# Minibinder design against a GNAT family acetyltransferase

The target was a GNAT family acetyltransferase from Eubacteriales. The site lay near its N-terminus, on two helical stretches and the loop between them.

Target sequence: MIIEIAQSKDEPKIAKLDYHIPPSRLGECIRSGQVYVLKDDPTKNGGQDHRLKAPVVGVLRYSLFWRTIPFLDLLYIDDAYRRQGFGTQMMHDWETEMKKRGYKYVMTSTQADESAWQFYEKLGYHKVGGFLPPEQEAEELIYLKQLKLTEEG

Starting minibinder, 78 residues: GEEEIFEILAKHGYSREVFEEALEAALKAIEEGKSLDEQADAFLDTVWEAGRREDLPSLAFSEENYDLLEEELERRSQ

Co-folded model of the target and the binder:
């Protein structure tokens, strides 16, 4: 399994998993380095062309809240690949890159009636607010994590 | 071709009217001198918007179907 920043050639495969935004906006996110992909690549030595052919089985997409704070918009793992630690790995890789780029905080949100908040709290996120979006019965809870320099690999 | 692209949309419940709207958006992008990627985005964004408006299942183009779209748009820009 390979986690990497998406390339524009990955877009058709990403769009199969992430159709929540217009295709042109997805393309912009990919070009801006705001999308990570989980690829099922059994040959880690297959080179770049082989990786472009590998199935995309997970997507992490983020944006910049207030233009300055990375905000996780989507973390999706295909059903067959869930509960194997890949979501945690994608979050870790993303947070590490955000730290490297100089961001001090990251954010996300989840619905109050879903168990995803347990996942984020386990990763060190804390609830900082909420709101009720249009056409949604459950409150959307806002989570925040302070990124800290660490010496572990 | 054009009819192959319409068949992709129709298979997923999208009307010929939606197809014609999407094609018109792409043709305007061609007329404005936009890139091939921008022309395809205009088409696909129009389909996406129509799906939200009409409460249709989401439609994601496969790599093959995306290539078919770009080939047709290239043909029309010649």
């Amino acid at each position: 399994m390979i986690i990497e920043i998406a390339q524009s050639k990955d877009e058709p495969k990403i769009a199969k998993l992430d159709y929540h935004i217009p295709p042109s906006r997805l393309g912009e996110c990919i070009r801006s380095g705001q999308v990570y992909v989980l690829k099922d690549d059994p040959t880690k030595n297959g080179g770049q062309d082989h990786r472009l052919k590998a199935p995309v089985v997970g997507v992490l997409r983020y944006s910049l809240f207030w233009r300055t704070i990375p905000f996780l918009d989507l973390l999706y793992i295909d059903d067959a690949y869930r509960r194997q630690g890949f979501g945690t790995q994608m979050m870790h890789d993303w947070e590490t890159e955000m730290k490297k780029r100089g961001y001090k905080y990251v954010m996300t949100s989840t619905q109050a009636d879903e168990s995803a908040w347990q996942f984020y709290e386990k990763l060190g996120y804390h609830k900082v607010g909420g709101f009720l979006p249009p056409e949604q019965e459950a409150e959307e809870l806002i989570y925040l994590k302070q990124l800290k320099l660490t010496e572990e690999g | 071709g054009e009819e192959e692209i319409f068949e992709i949309l129709a298979k997923h419940g999208y009307s010929r009217e939606v197809f014609e709207e999407a094609l018109e958006a792409a043709l305007k992008a061609i007329e404005e001198g936009k890139s091939l990627d921008e022309q395809a985005d205009a088409f696909l964004d129009t389909v996406w918007e129509a799906g939200r408006r009409e409460d249709l299942p989401s439609l994601a183009f496969s790599e093959e179907n995306y290539d078919l779209l770009e080939e047709e748009l290239e043909r029309r820009s010649q």

On the target, E11, P12, K13, A15 and K16 lay in the first helical stretch, Y19, H20, I21 and P22 in the loop, and P23, S24, G27 and R31 in the second stretch. All structures and binding effects described here were predicted by computer, and none is an experimental result. Mutations are always in the binder, and target residues are marked as such.

Variant 1. D41Y in helix 3 and S58Y in a loop gave a large predicted gain over the starting design and became the running best. The start had no reliable placement on the target. Now Y41 hydrogen-bonded to target E11 and lay against target P23 and S24, while Y58 rested on target A15 and Y19. The rings probably supplied packing surface that the small polar residues lacked, though their contributions could not be separated.

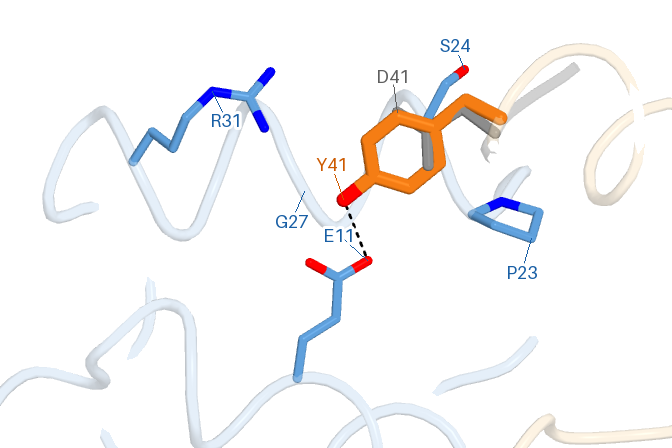
D41Y near target E11, P23 and S24, with the old side chain in gray, the new one in orange and target residues in blue. Dashes in these pictures mark polar contacts in a single prediction; the text goes by what most predictions agree on, which may be fewer bonds.

Variant 2. W48I in helix 3, with Y58W, ranked far lower than the running best. W48 had hydrogen-bonded to the backbone of target Y19 and I21 and covered target I21, P22 and P23. Isoleucine has neither a broad ring nor a side-chain donor, which may explain why no dependable binding mode remained, but the bulkier ring at 58 could also have contributed.

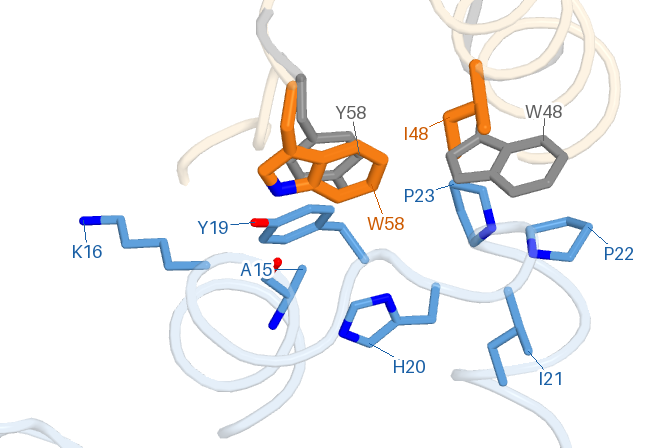
W48I and Y58W overlaid on the earlier pose, beside target A15 and Y19 to P23.

Variant 3. D45F and W48L, both in helix 3, were predicted to weaken binding greatly. D45 had formed hydrogen bonds with the side chain and backbone of target S24. Phenylalanine cannot make these, nor can leucine replace the bonds from W48 to the target loop, and the binder's position became uncertain.

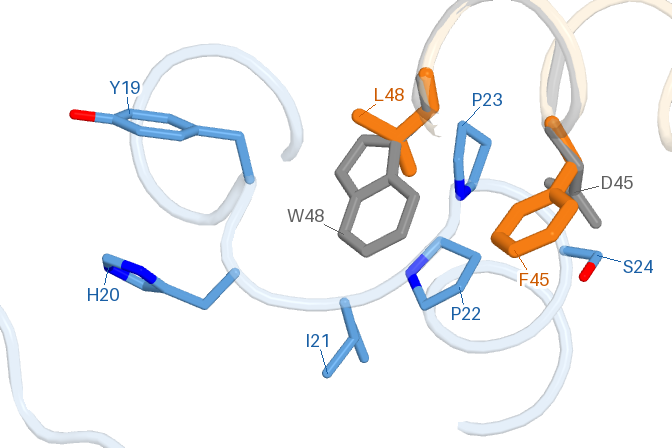
D45F and W48L overlaid on the earlier pose, beside target Y19 to S24.

Variant 4. With D37E in helix 3 and L59G in the loop, predicted binding was improved, and both were carried forward. Neither original residue had touched the target consistently. The longer E37 reached target R31 to form a salt bridge, while G59 only grazed target A15. The gain could have come from the charge pair, from glycine's backbone freedom, or from both.

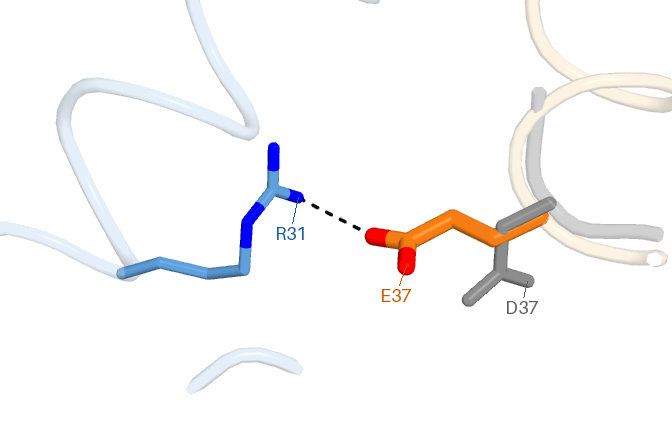
D37E beside target R31.

Variant 5. W48F and the loop mutation D55G brought a large predicted loss. F48 still covered target I21, P22 and P23, but the hydrogen bonds to the target backbone were gone, as was the one from Y41 to target E11. Position 55 made no lasting contact either way. This suggested that a ring alone could not replace tryptophan and its indole NH, although an indirect effect of G55 remained possible.

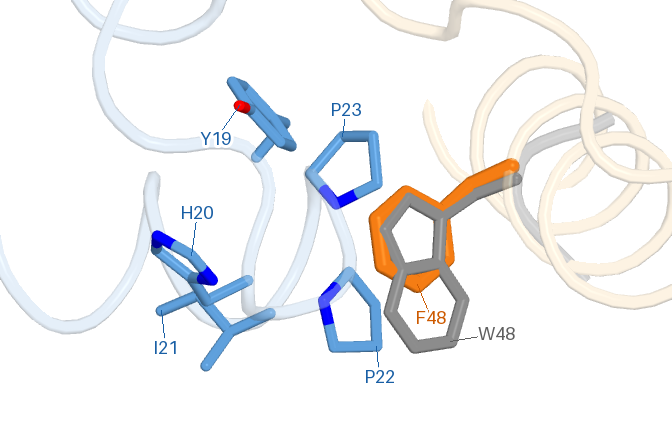
W48F beside target Y19 to P23.

Variant 6. Y41L and D45S were predicted to destabilize the complex severely, and no convincing docked arrangement emerged. Leucine lacks the hydroxyl that had bonded to target E11, and serine, shorter than aspartate and uncharged, may have been a poor partner for target S24. Either change could have loosened helix 3 from the site.

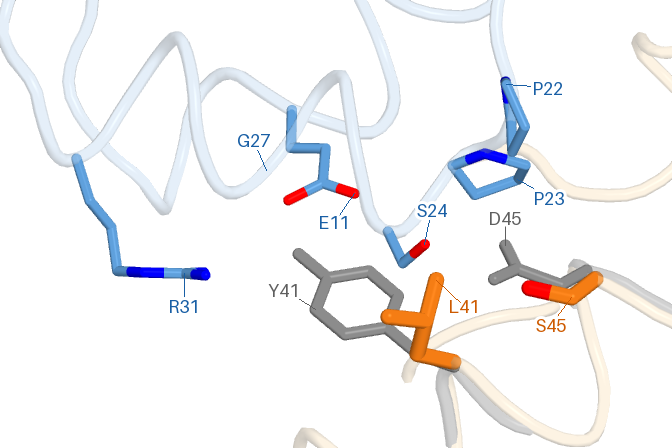
Y41L and D45S overlaid on the earlier pose, near target E11, P23 and S24.

Variant 7. E37K, with Y66A in helix 4, left predicted binding essentially unchanged, and the running best was kept. K37 gave up the salt bridge to target R31, while A66 still touched target P12 as the tyrosine had. A salt bridge also appeared between binder E63 and target K16. Either the lost bridge was worth little or the new one compensated.

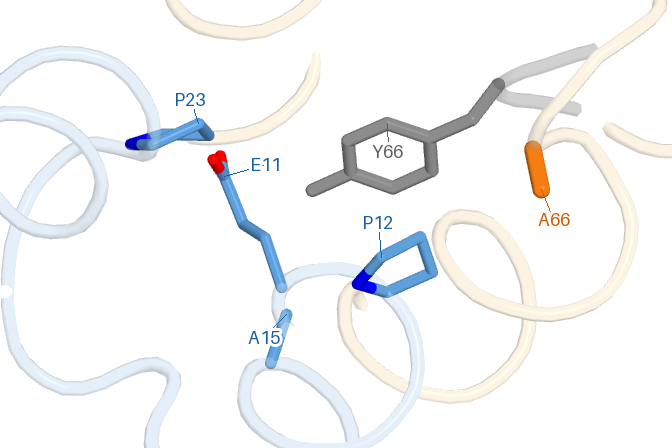
Y66A near target E11, P12 and A15.

Variant 8. Y41N and Y66K ranked far lower. N41 kept contact with target S24 but lost target E11 and P23, and K66 no longer settled against target P12. Asparagine was probably too short to span the surface that Y41 had covered, though this pair did not isolate that effect.

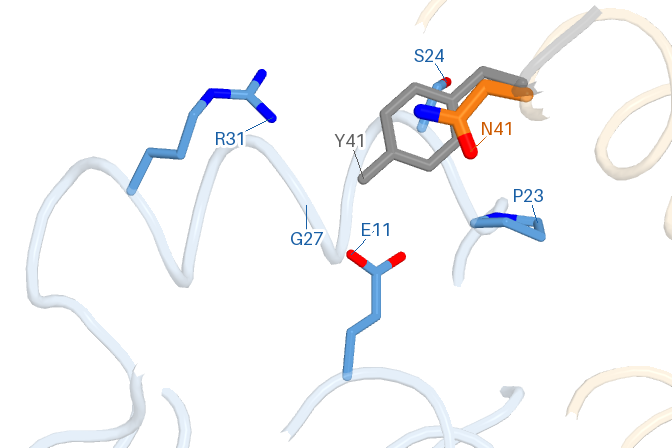
Y41N near target E11, P23 and S24.

Variant 9. Predicted binding was sharply reduced by W48V and Y58I, and the binder could not be placed reliably. In the running best, Y58 only brushed target Y19, whereas W48 both bonded to the target loop and lay across it. Shrinking tryptophan to valine therefore seemed the likelier cause.

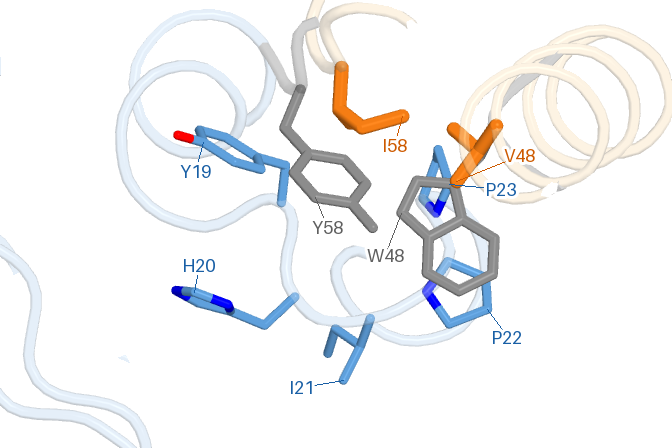
W48V and Y58I overlaid on the earlier pose, beside target Y19 to P23.

Variant 10. W48Y and Y58A produced a large predicted loss, with no well-defined complex. Tyrosine offers a ring and a donor, but its hydroxyl sits differently from an indole NH and may not have suited the backbone of target Y19 and I21. The ring at 58 was removed as well, so the cause remained uncertain.

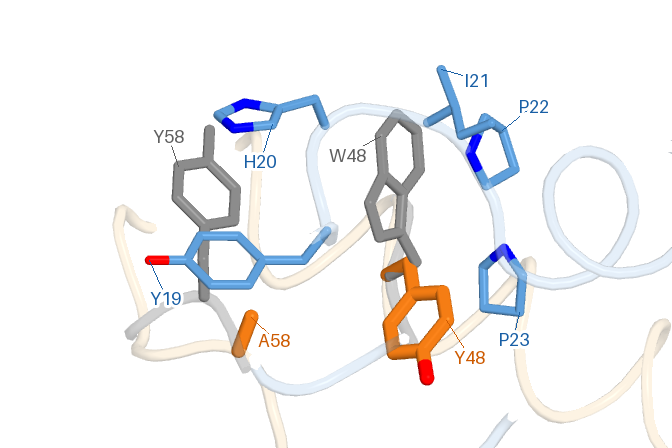
W48Y and Y58A overlaid on the earlier pose, beside target Y19 to P23.

Variant 11. L44I in helix 3 and Y66F were predicted to weaken binding markedly. I44 still met target P23 as leucine had, while F66 lost the regular contact with target P12. These modest differences did not explain so large a drop. One possibility was that isoleucine, which branches close to the backbone, fitted the helix less well.

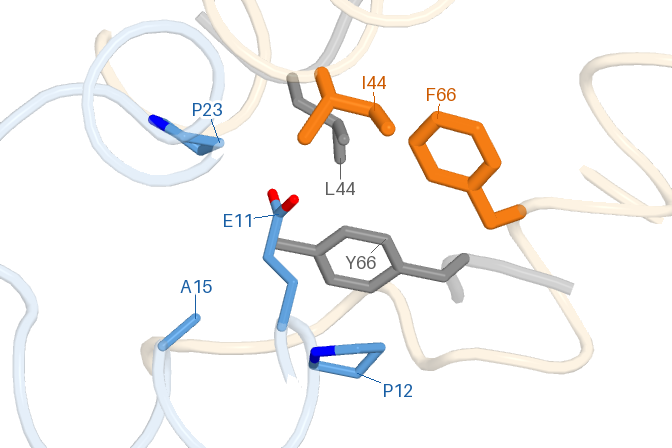
L44I and Y66F near target P12 and P23.

Variant 12. E37R, with E63D in helix 4, ranked about level with the running best and was not adopted. R37 lay against target R31, putting like charges together where a salt bridge had been. E63 had touched target P12 and formed a salt bridge with target K13, but the shorter D63 scarcely reached either. Neither bridge appeared essential.

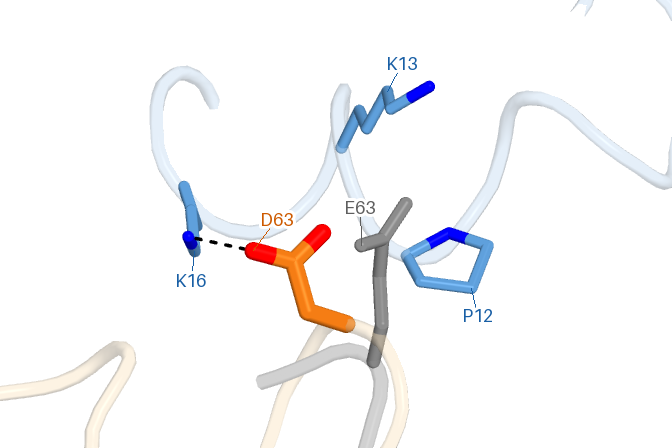
E63D near target P12, K13 and K16.

Variant 13. D45L and the loop mutation F61L were predicted to destabilize the complex greatly, leaving no trustworthy binding mode. F61 had made only glancing contact with target K16, while D45 had hydrogen-bonded to target S24. Replacing that carboxylate with a hydrocarbon was a plausible cause, though losing the ring at 61 may also have mattered.

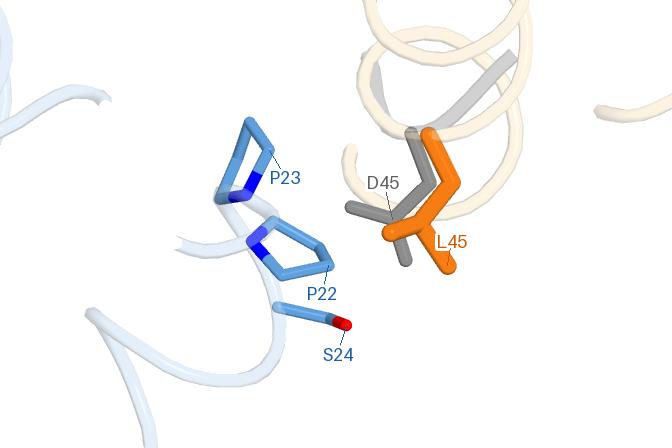
D45L overlaid on the earlier pose, beside target P22, P23 and S24.

Variant 14. F61Y, with N65L in helix 4, was predicted to strengthen binding greatly, and this became the running best. Where F61 had skimmed target K16, Y61 packed against target A15 and P23, and binder Y66 gained a hydrogen bond to target E11. Position 65 had no consistent target contact before or after. Better seating of the ring at 61 may explain the gain, but L65 could have helped by steadying helix 4.

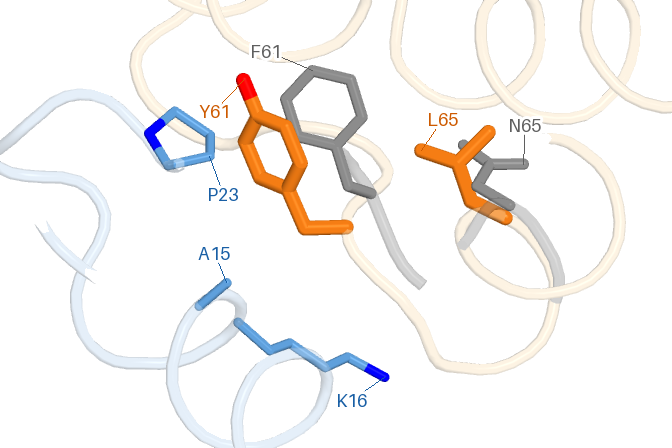
F61Y and N65L, with target A15, K16 and P23.

Variant 15. Y41T and L44W ranked far below the new running best. T41 retained only target S24, losing the hydrogen bond to target E11 and the contact with target P23. W44 still touched that proline, but binder Y66 also lost its hold on target E11. Threonine probably lacked the necessary reach, and the bulk of W44 may have displaced its neighbors.

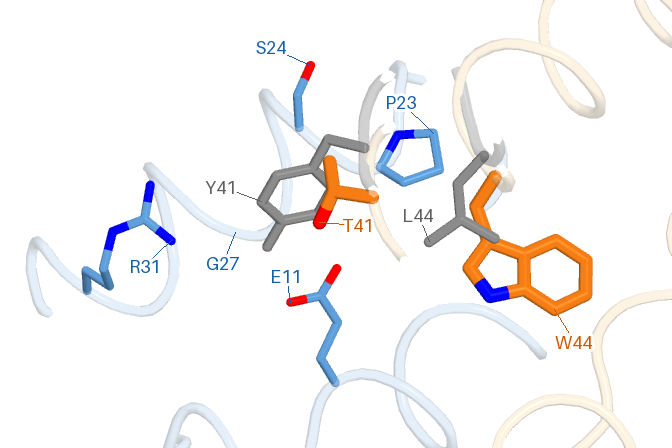
Y41T and L44W near target E11, P23 and S24.

Variant 16. V18I in helix 2 and L44F reduced predicted binding. Position 18 made no regular target contact, and F44 remained against target P23. Elsewhere, the salt bridge from E63 to target K13 and the hydrogen bond from Y66 to target E11 disappeared. The larger residue at 44 may have shifted helix 4, although an internal effect of I18 was not excluded.

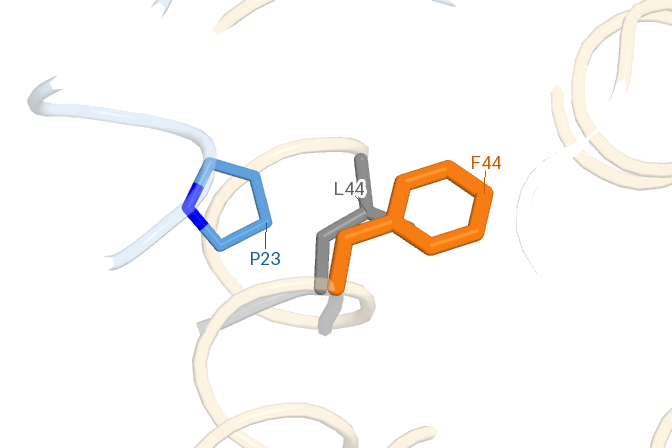
L44F beside target P23.

Variant 17. Q39A in helix 3 and Y66K made no appreciable difference to predicted binding, so the running best stood. Neither residue at 39 engaged the target. K66 lost the tyrosine's hydrogen bond and packing, only grazing target S8 and P12, and E63 stopped packing against target K13. However, Y61 now hydrogen-bonded to target E11 and lay against target E11 and P12, suggesting that one tyrosine could stand in for the other.

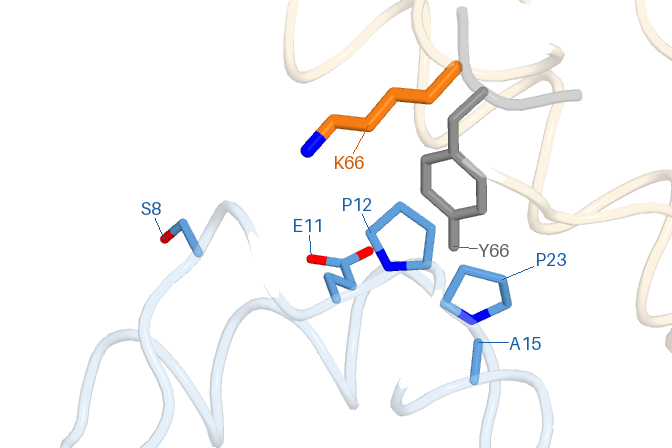
Y66K near target S8, E11 and P12.

The best design overall was variant 14, which carried D37E, D41Y, S58Y, L59G, F61Y and N65L. It ranked far higher than the start, and its interface was predicted with confidence.

Final sequence: GEEEIFEILAKHGYSREVFEEALEAALKAIEEGKSLEEQAYAFLDTVWEAGRREDLPYGAYSEELYDLLEEELERRSQ

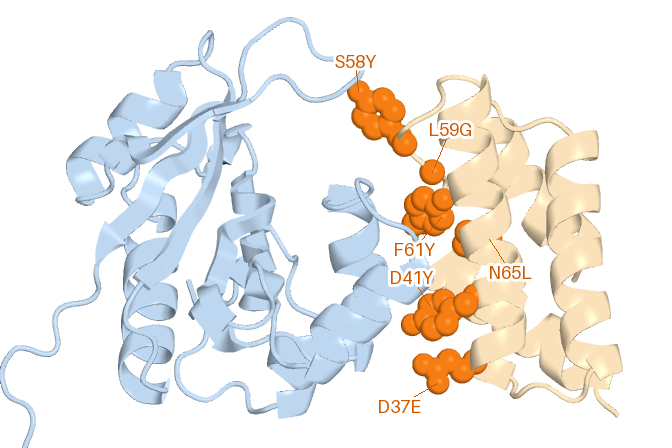
The final complex, with the target in pale blue, the binder in pale orange and side chains that differ from the start as orange spheres.

The predictions favored a binder that packed around target P23 and made hydrogen bonds on either side of it, chiefly from helix 3. They preferred tryptophan at 48 for the backbone of target Y19 and I21, tyrosine at 41 to reach target E11, aspartate at 45 for target S24, and leucine at 44 against the proline. Every variant that replaced one of these ranked lower, though always alongside a second mutation. The changes to avoid were thus smaller rings or aliphatic residues at 48, short or nonaromatic ones at 41, hydrophobic residues or serine at 45, and aromatic residues or isoleucine at 44.

Beyond helix 3, the favored design extended its packing with tyrosines at 58 and 61, against target Y19, A15 and P23. Y66 was replaceable in some combinations, and the salt bridges from E37 and E63 to target R31 and K13 appeared to matter much less than the central packing and hydrogen bonds.